Client: The target is the co-chaperone DjlA N-terminal domain-containing protein from Methyloceanibacter.

Target sequence: MANRAHFRTIGRAETQEEEPAVSDEISKCDVILRAMVAMAGADGHLDSREVSLIQEIYEDCTGKALAADAVARAAQENTEAEFRDSLVAITPSLDHITKDEILCAAYRVLLADNRVAGEERKELHDMAKALKVSEIHLSALLEELAATLHQ

Starting minibinder: NEIEEAFRDFIEVVKELVRRQIRGLERLIEKFKKANPDIPLYENEEFKEALEGLILAYIHLFKIAYNRFLIRLRKILRRLRQ

The predicted pose of the binder on its target:
């Protein structure tokens, strides 16, 4: 697909076709969504608190509302194992701020679940490993988040 | 009124986040000084990793607090229009 300045055509009438914008912000927000639904949907159960929180975080990231049935669809389409594999693949292209945003969003969903179990904490640590975030960095991050986000 | 209450609540959250950040930093410094008393903190790679995690936690916590405040304001203004 050729991009041309509007006045570069000599003797020919051509229209410039608009390219869809590919934004790193939108790609990041999709990864964040996938992380949240992977954390929330381990047993296929999404309560209304988790859905509301996922909608809030996604809207803050994109500026676009997310329908509750879209959250449910994303959860069905995105297993934890598939998400971890995709994280390994894209981790070299992520900066450390984005990595922490992914982990923060996943942790916020974990806290909303009230079903605190070792399996969900292990899932978060596995996600950090895929992102190549050290255990020391993660531990400090989660300690401060827990003190504020959870009563 | 509701708008003033939202602002006061946001200010109190910000104050609490600052207090927690200061106390978190103090704990981190004490922990690493106790564990490695002969190494300056800025030369301790584990301290630098933990410090980075702490700093980024508070960046995200401030962003969360600010966004919740904006959402609350938007809801109040919506109700006042009805």
């Amino acid at each position: 697909m050729a991009n041309r300045a509007h006045f570069r055509t000599i003797g020919r009438a051509e229209t410039q076709e608009e390219e869809p914008a590919v934004s790193d912000e939108i790609s990041k927000c999709d990864v964040i969504l996938r992380a949240m639904v992977a954390m929330a949907g381990a047993d296929g159960h999404l309560d209304s608190r988790e859905v509301s929180l996922i909608q809030e975080i996604y809207e803050d990231c994109t500026g676009k509302a997310l329908a509750a049935d879209a959250v449910a669809r994303a959860a069905q389409e995105n297993t934890e194992a598939e998400f971890r594999d995709s994280l390994v693949a894209i981790t070299p292209s992520l900066d450390h701020i984005t990595k922490d945003e992914i982990l923060c969003a996943a942790y916020r969903v974990l806290l909303a679940d009230n079903r605190v179990a070792g399996e969900e904490r292990k899932e978060l640590h596995d996600m950090a490993k895929a992102l190549k975030v050290s255990e020391i960095h993660l531990s400090a991050l989660l300690e401060e988040l827990a003190a504020t986000l959870h009563q | 009124n509701e708008i003033e209450e939202a602002f006061r609540d946001f200010i109190e959250v910000v104050k609490e986040l600052v207090r927690r950040q200061i106390r978190g930093l103090e704990r981190l410094i004490e922990k690493f000084k106790k564990a490695n008393p002969d190494i300056p903190l800025y030369e301790n790679e584990e301290f630098k990793e933990a410090l980075e995690g702490l700093i980024l936690a508070y960046i995200h916590l401030f962003k969360i607090a600010y966004n919740r405040f904006l959402i609350r304001l938007r809801k109040i203004l919506r109700r006042l229009r009805q």

Consultant: All structures and binding outcomes here are computational predictions, not measurements.

Client: What does p.Arg27Glu/p.Gly53Tyr/p.Leu61Val do to the starting binder?

Consultant: Predicted affinity is far lower. No reliable complex emerges, so explanations are inferences from the old contacts. Glu27 would turn a salt bridge with target Glu144 into repulsion, Tyr53 may crowd target His137, Ala140 and Leu141, and Val61 shortens a side chain resting on target Leu145, Thr148 and Leu149.

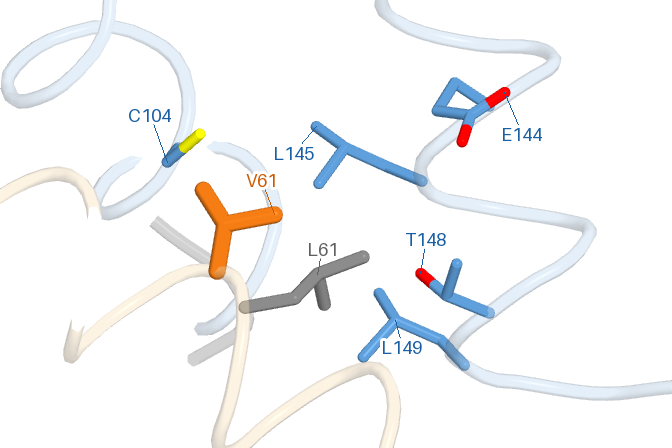
Binder p.Leu61Val near target Leu145, Thr148 and Leu149, with the old side chain gray, the new one orange and target residues blue. Here and below, any dashes link polar atoms that lie close in one sampled model; the description keeps to bonds found in a majority of the models.

Client: What about p.Arg27Tyr alone?

Consultant: It is predicted to be severely damaging, leaving the binder's placement uncertain. Arg27, on the binder's first helix, pairs with target Glu144. Neutral tyrosine cannot form that salt bridge, which suggests the positive charge matters.

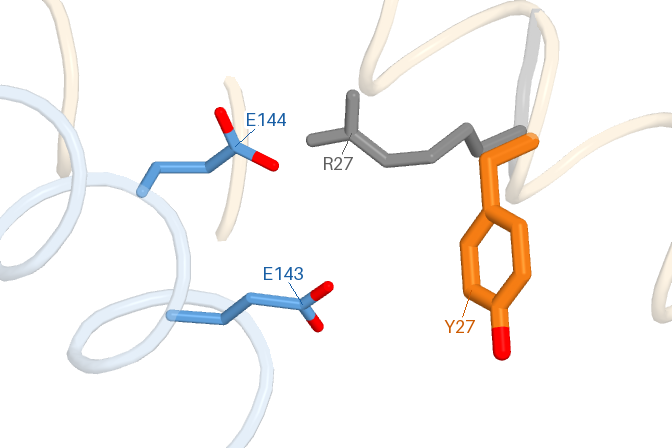
Binder p.Arg27Tyr, overlaid on the earlier pose, near target Glu143 and Glu144.

Client: How does p.Glu52Leu/p.Ala57Phe/p.Ile71Asn fare?

Consultant: This candidate is a much poorer predicted binder, with no dependable pose. Binder Ala57 nestles against target Leu141, Glu144 and Leu145, where phenylalanine may not fit. Binder Glu52 and Ile71 touch target His137 and Glu56 respectively, so their replacement could also contribute.

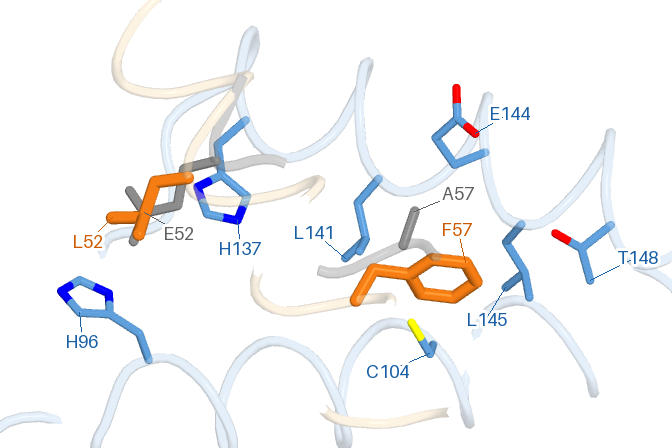
Binder p.Ala57Phe and p.Glu52Leu near target His137, Leu141, Glu144 and Leu145.

Client: And p.Arg20Glu/p.Ala50Tyr?

Consultant: Predicted affinity is much lower, and the complex is unresolved. Binder Arg20 hydrogen-bonds to target Thr148 and the Ala147 backbone, a donor role glutamate cannot fill. Tyr50 also adds bulk where alanine only grazes target Ile136 and Ala140. Either could be responsible.

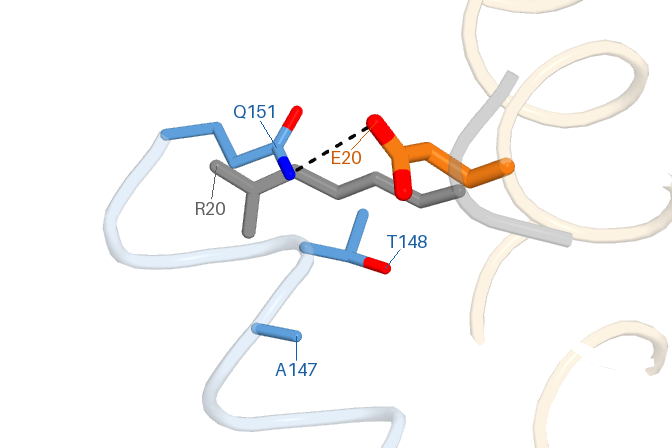
Binder p.Arg20Glu near target Ala147, Thr148 and Gln151.

Client: What happens with p.Ala50Met/p.Asn67Ser?

Consultant: The pair is predicted to be very damaging, and no clear binding mode remains. Serine may be too short to keep binder Asn67's hydrogen bond to target Asp60, while methionine may crowd target Ile136 and Ala140.

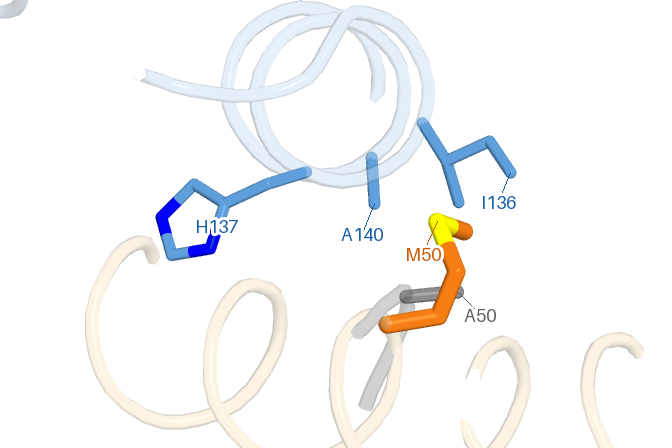
Binder p.Ala50Met, overlaid on the earlier pose, near target Ile136, His137 and Ala140.

Client: How does p.Leu17Ser/p.Leu61Ile compare?

Consultant: It is a far poorer predicted binder and cannot be placed reliably. Both binder leucines lean on target Thr148, and Leu61 also meets target Leu145 and Leu149. Serine removes hydrophobic surface and isoleucine branches closer to the backbone, so either might loosen this packing.

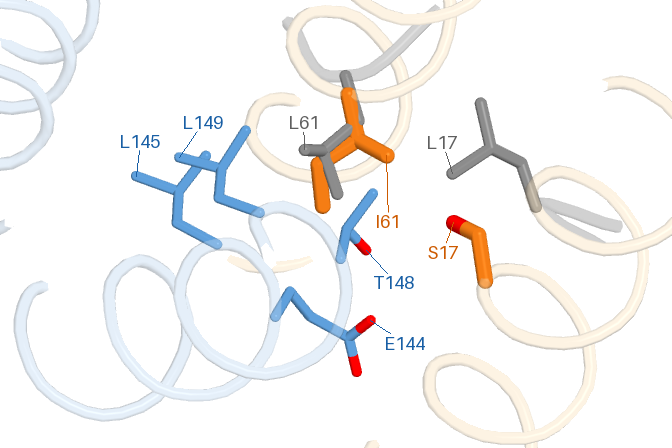
Binder p.Leu61Ile and p.Leu17Ser near target Leu145, Thr148 and Leu149.

Client: What of p.Glu52His?

Consultant: Predicted affinity is sharply lower. Binder Glu52 lies against target His137, and an acid may suit that neighbour better than another histidine. Without a trustworthy new pose, the contacts do not explain so large a loss.

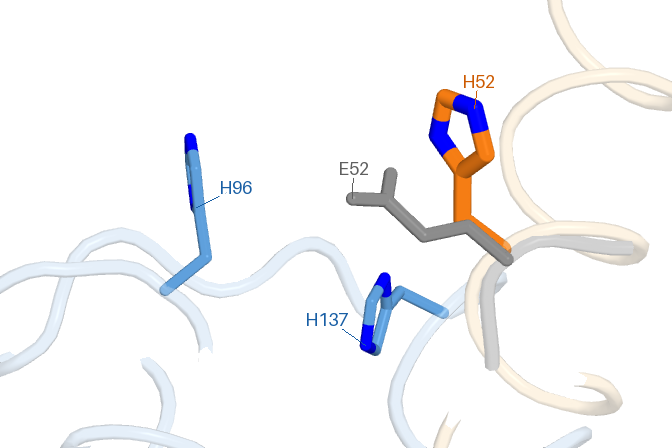
Binder p.Glu52His near target His96 and His137.

Client: And p.Arg27Phe/p.Leu54His/p.Leu61His?

Consultant: These changes are predicted to be highly damaging, so the start remains the best design so far. The new arrangement is uncertain, but Phe27 cannot form a salt bridge with target Glu144, His54 replaces a leucine touching that same glutamate, and His61 would bring polarity to target Leu145 and Leu149.

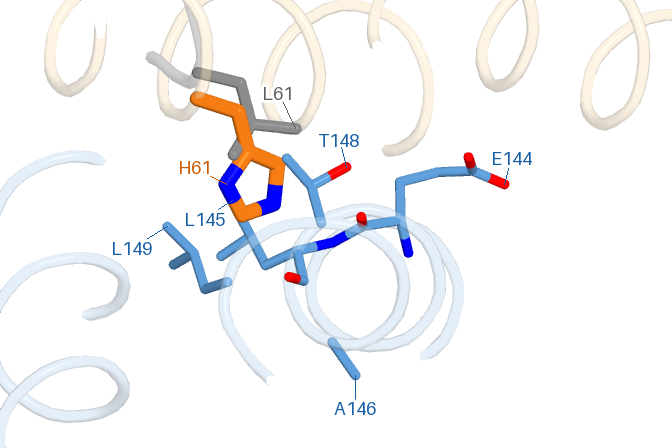
Binder p.Leu61His, overlaid on the earlier pose, near target Leu145, Thr148 and Leu149.

Client: What does p.His60Ile do?

Consultant: Predicted affinity is far higher, making this the best design so far. On the binder's second helix, Ile60 keeps histidine's contacts with target Asp100, Glu101 and Cys104 and adds target Ile97, which binder Leu56 and Ile59 now reach too. Better hydrophobic packing plausibly outweighs the costs: binder Asn67 loses its hydrogen bond to target Asp60, binder Ile64 leaves target Arg108, and binder Lys63 approaches the like-charged target Lys28.

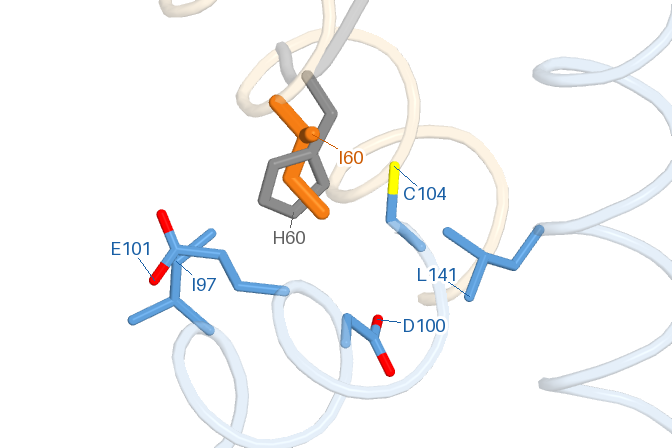
Binder p.His60Ile near target Ile97, Asp100, Glu101 and Cys104.

Client: With Ile60 carried forward, how does p.Glu49Ala fare?

Consultant: It is predicted to be tolerated, making little difference, and is not kept. Binder Ala49 loses glutamate's hydrogen bond to target Ser134 but still touches target Ile136, so that bond appears dispensable.

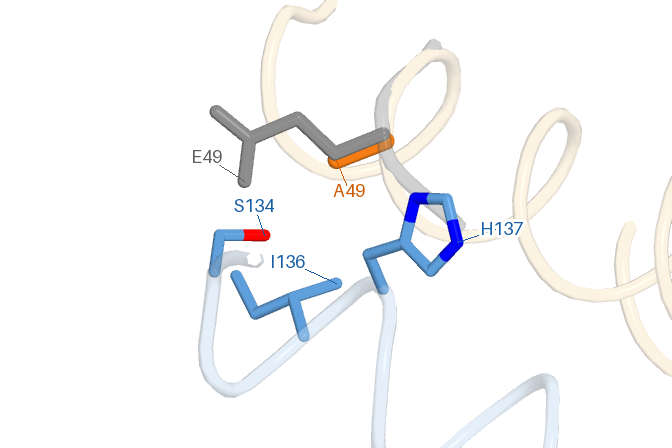
Binder p.Glu49Ala near target Ser134 and Ile136.

Client: What about p.Glu49Ser/p.Ala50Trp/p.Glu52Tyr?

Consultant: This candidate is a much poorer predicted binder, lacking a convincing pose. Large rings at binder positions 50 and 52 may crowd target Ile136, His137 and Ala140. Ser49 seems a less likely cause, since alanine is tolerated there.

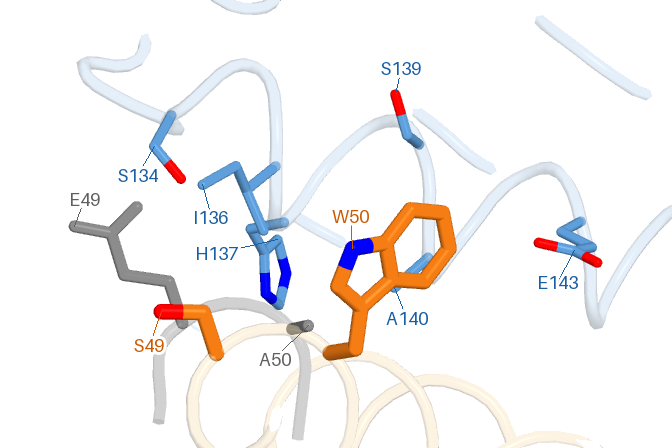
Binder p.Ala50Trp and p.Glu49Ser near target Ser134, Ile136 and Ala140.

Client: And p.Ala50Trp by itself?

Consultant: Predicted affinity is lower than for the best design so far, though less drastically. Where alanine skims target Ile136 and Ala140, tryptophan presses against both and against target Ser139. The added contact does not explain the loss, although the ring may fit awkwardly.

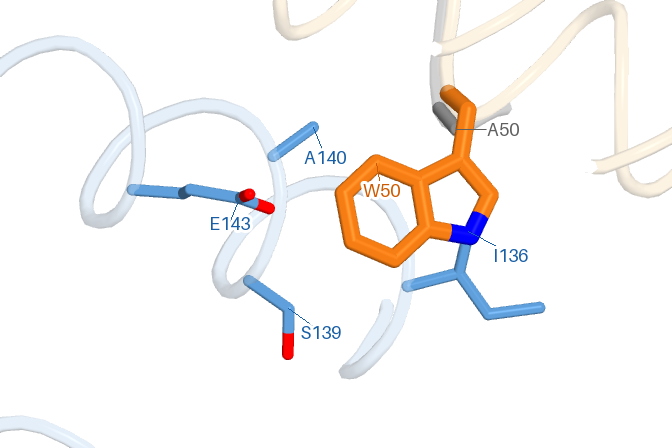
Binder p.Ala50Trp near target Ile136, Ser139 and Ala140.

Client: What comes of p.Glu52Asn/p.Gly53Thr?

Consultant: The pair is predicted to be severely damaging, with no settled complex. Binder Gly53 brushes target His137, Ala140 and Leu141, perhaps leaving no room for branched threonine. Asn52 also removes the acid beside target His137, and the effects cannot be separated.

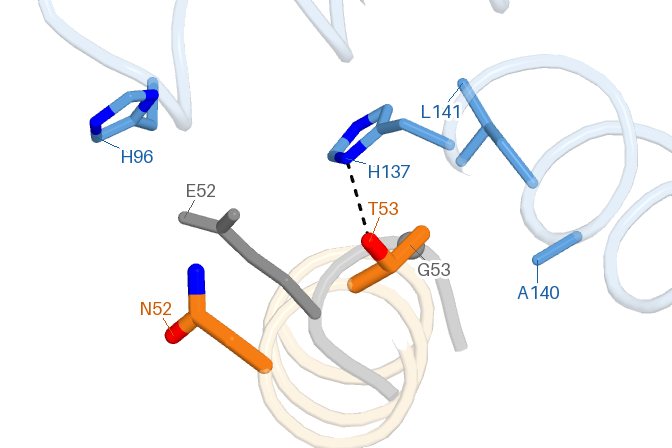
Binder p.Gly53Thr and p.Glu52Asn near target His137, Ala140 and Leu141.

Client: What does p.Arg68Ala do?

Consultant: Predicted affinity is essentially unchanged, and the change is not kept. Binder Arg68 forms a salt bridge with target Glu56 but also sits near the positive target Arg108. Alanine makes no lasting contact with the target, so the lost attraction and the relieved repulsion may roughly cancel.

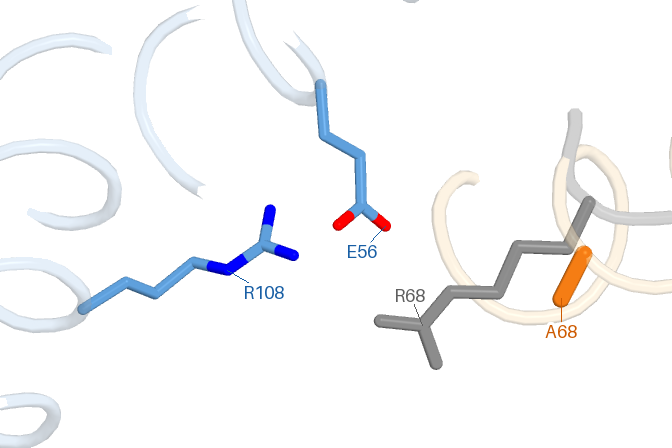
Binder p.Arg68Ala near target Glu56 and Arg108.

Client: How about p.Leu17Ala/p.Ile59Met/p.Lys63Tyr?

Consultant: Predicted affinity is far lower, and the binder's position is unclear. Tyr63 gives up lysine's salt bridge to target Glu101, Met59 reshapes a side chain lying on target Ile97, and Ala17 shortens one that now only grazes target Thr148. Any of these could contribute.

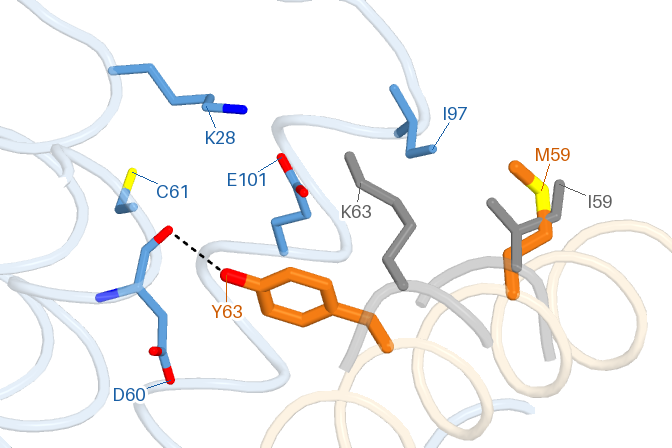
Binder p.Lys63Tyr and p.Ile59Met near target Lys28, Ile97 and Glu101.

Client: And p.Val18Ile/p.Leu56Ser?

Consultant: This candidate is a better predicted binder and becomes the best design so far, with both changes carried forward. Binder Leu56 rests on target Ile97 and Asp100. Serine lets go of the isoleucine but stays against the aspartate and hydrogen-bonds to it, so a small polar side chain may suit that acid better. Binder Glu52 meanwhile loses its contact with target His137. Neither valine nor isoleucine at binder position 18 steadily touches the target, but an effect within the binder is possible, so neither change can take the credit alone.

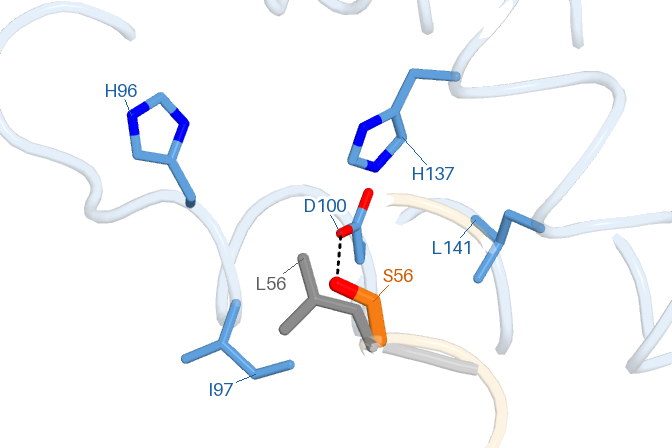
Binder p.Leu56Ser near target Ile97 and Asp100.

Client: How does p.Glu46Asp/p.Arg68Glu/p.Ile71Arg compare?

Consultant: Together they are predicted to be advantageous, and all three join the best design so far. Binder Ile71 only brushes target Asp60, whereas Arg71 forms salt bridges with both target Glu56 and Asp60. Binder Glu68 has no steady target partner, giving up arginine's bridge to target Glu56 along with its repulsion from target Arg108. Binder Asp46 touches target Ile136 just as glutamate does. In addition, binder Ile64 returns to target Arg108, and binder Asn67 settles against target Asp60. Better placement of positive charge plausibly explains the gain, though no candidate isolates any of these changes.

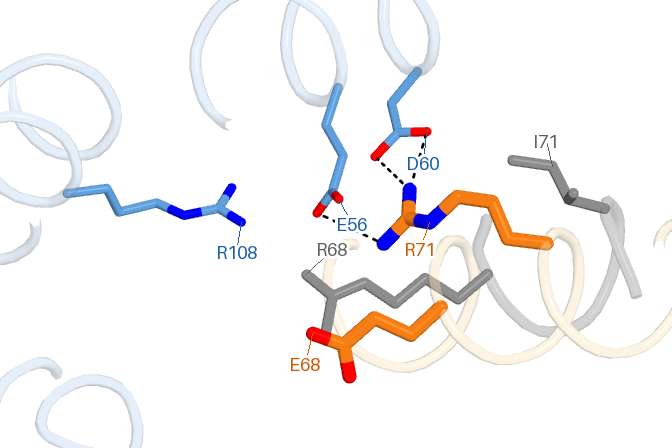
Binder p.Ile71Arg and p.Arg68Glu near target Glu56, Asp60 and Arg108.

Client: What happens with p.Lys63Arg?

Consultant: It is predicted to be tolerated, with no clear gain or loss, so lysine stays. Arginine keeps both the salt bridge to target Glu101 and the closeness to positive target Lys28, as expected when the charge is preserved. Binder Glu68 also comes near the like-charged target Glu56.

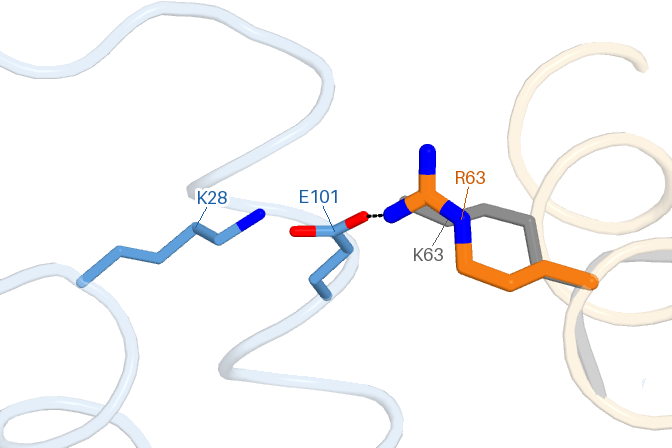
Binder p.Lys63Arg near target Lys28 and Glu101.

Client: Which design is best overall?

Consultant: It is the one carrying p.Val18Ile/p.Glu46Asp/p.Leu56Ser/p.His60Ile/p.Arg68Glu/p.Ile71Arg. Its predicted affinity is far higher than the start's, and its interface is modelled with confidence.

Final sequence: NEIEEAFRDFIEVVKELIRRQIRGLERLIEKFKKANPDIPLYENEDFKEALEGLISAYIILFKIAYNEFLRRLRKILRRLRQ

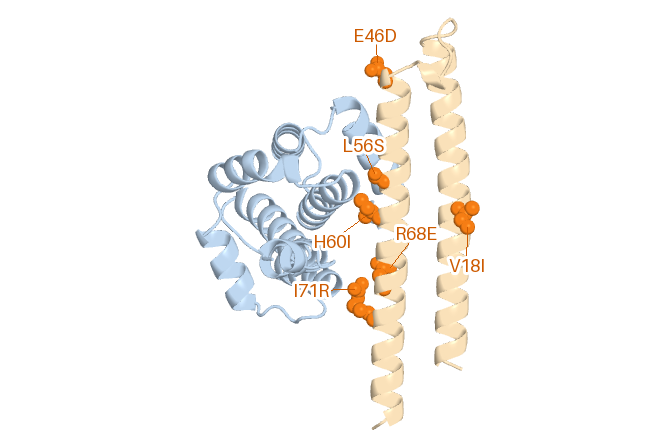
The whole final complex, with the target pale blue, the binder pale orange and the side chains that differ from the start as orange spheres.

Client: What does this target want from a binder?

Consultant: The predictions favor an interface carried mainly by the binder's second helix, with a hydrophobic centre. The clearest preference is for isoleucine over histidine at binder position 60, against target Ile97, Asp100, Glu101 and Cys104. Beside it, binder Ile59 lies on target Ile97, and binder Leu61 covers target Leu145, Thr148 and Leu149.

Around that centre, they favor positive side chains facing the target's acids: binder Arg27 at target Glu144, lysine or arginine at binder position 63 at target Glu101, and binder Arg71 at target Glu56 and Asp60. Hydrogen-bond donors complete the rim, with binder Arg20, Ser56 and Tyr58 meeting the target's Ala147 backbone, Asp100 and Glu144 respectively. Support for Ser56 and Arg71 comes only from combined changes. Binder positions 49 and 68 appear less demanding, since each accepts alanine.

The predictions disfavor removing the charge at binder position 27, replacing binder Glu52 and adding bulk at binder Ala50. They also lean against enlarging binder Gly53 or Ala57 and replacing binder Leu61, although those changes appear only alongside others.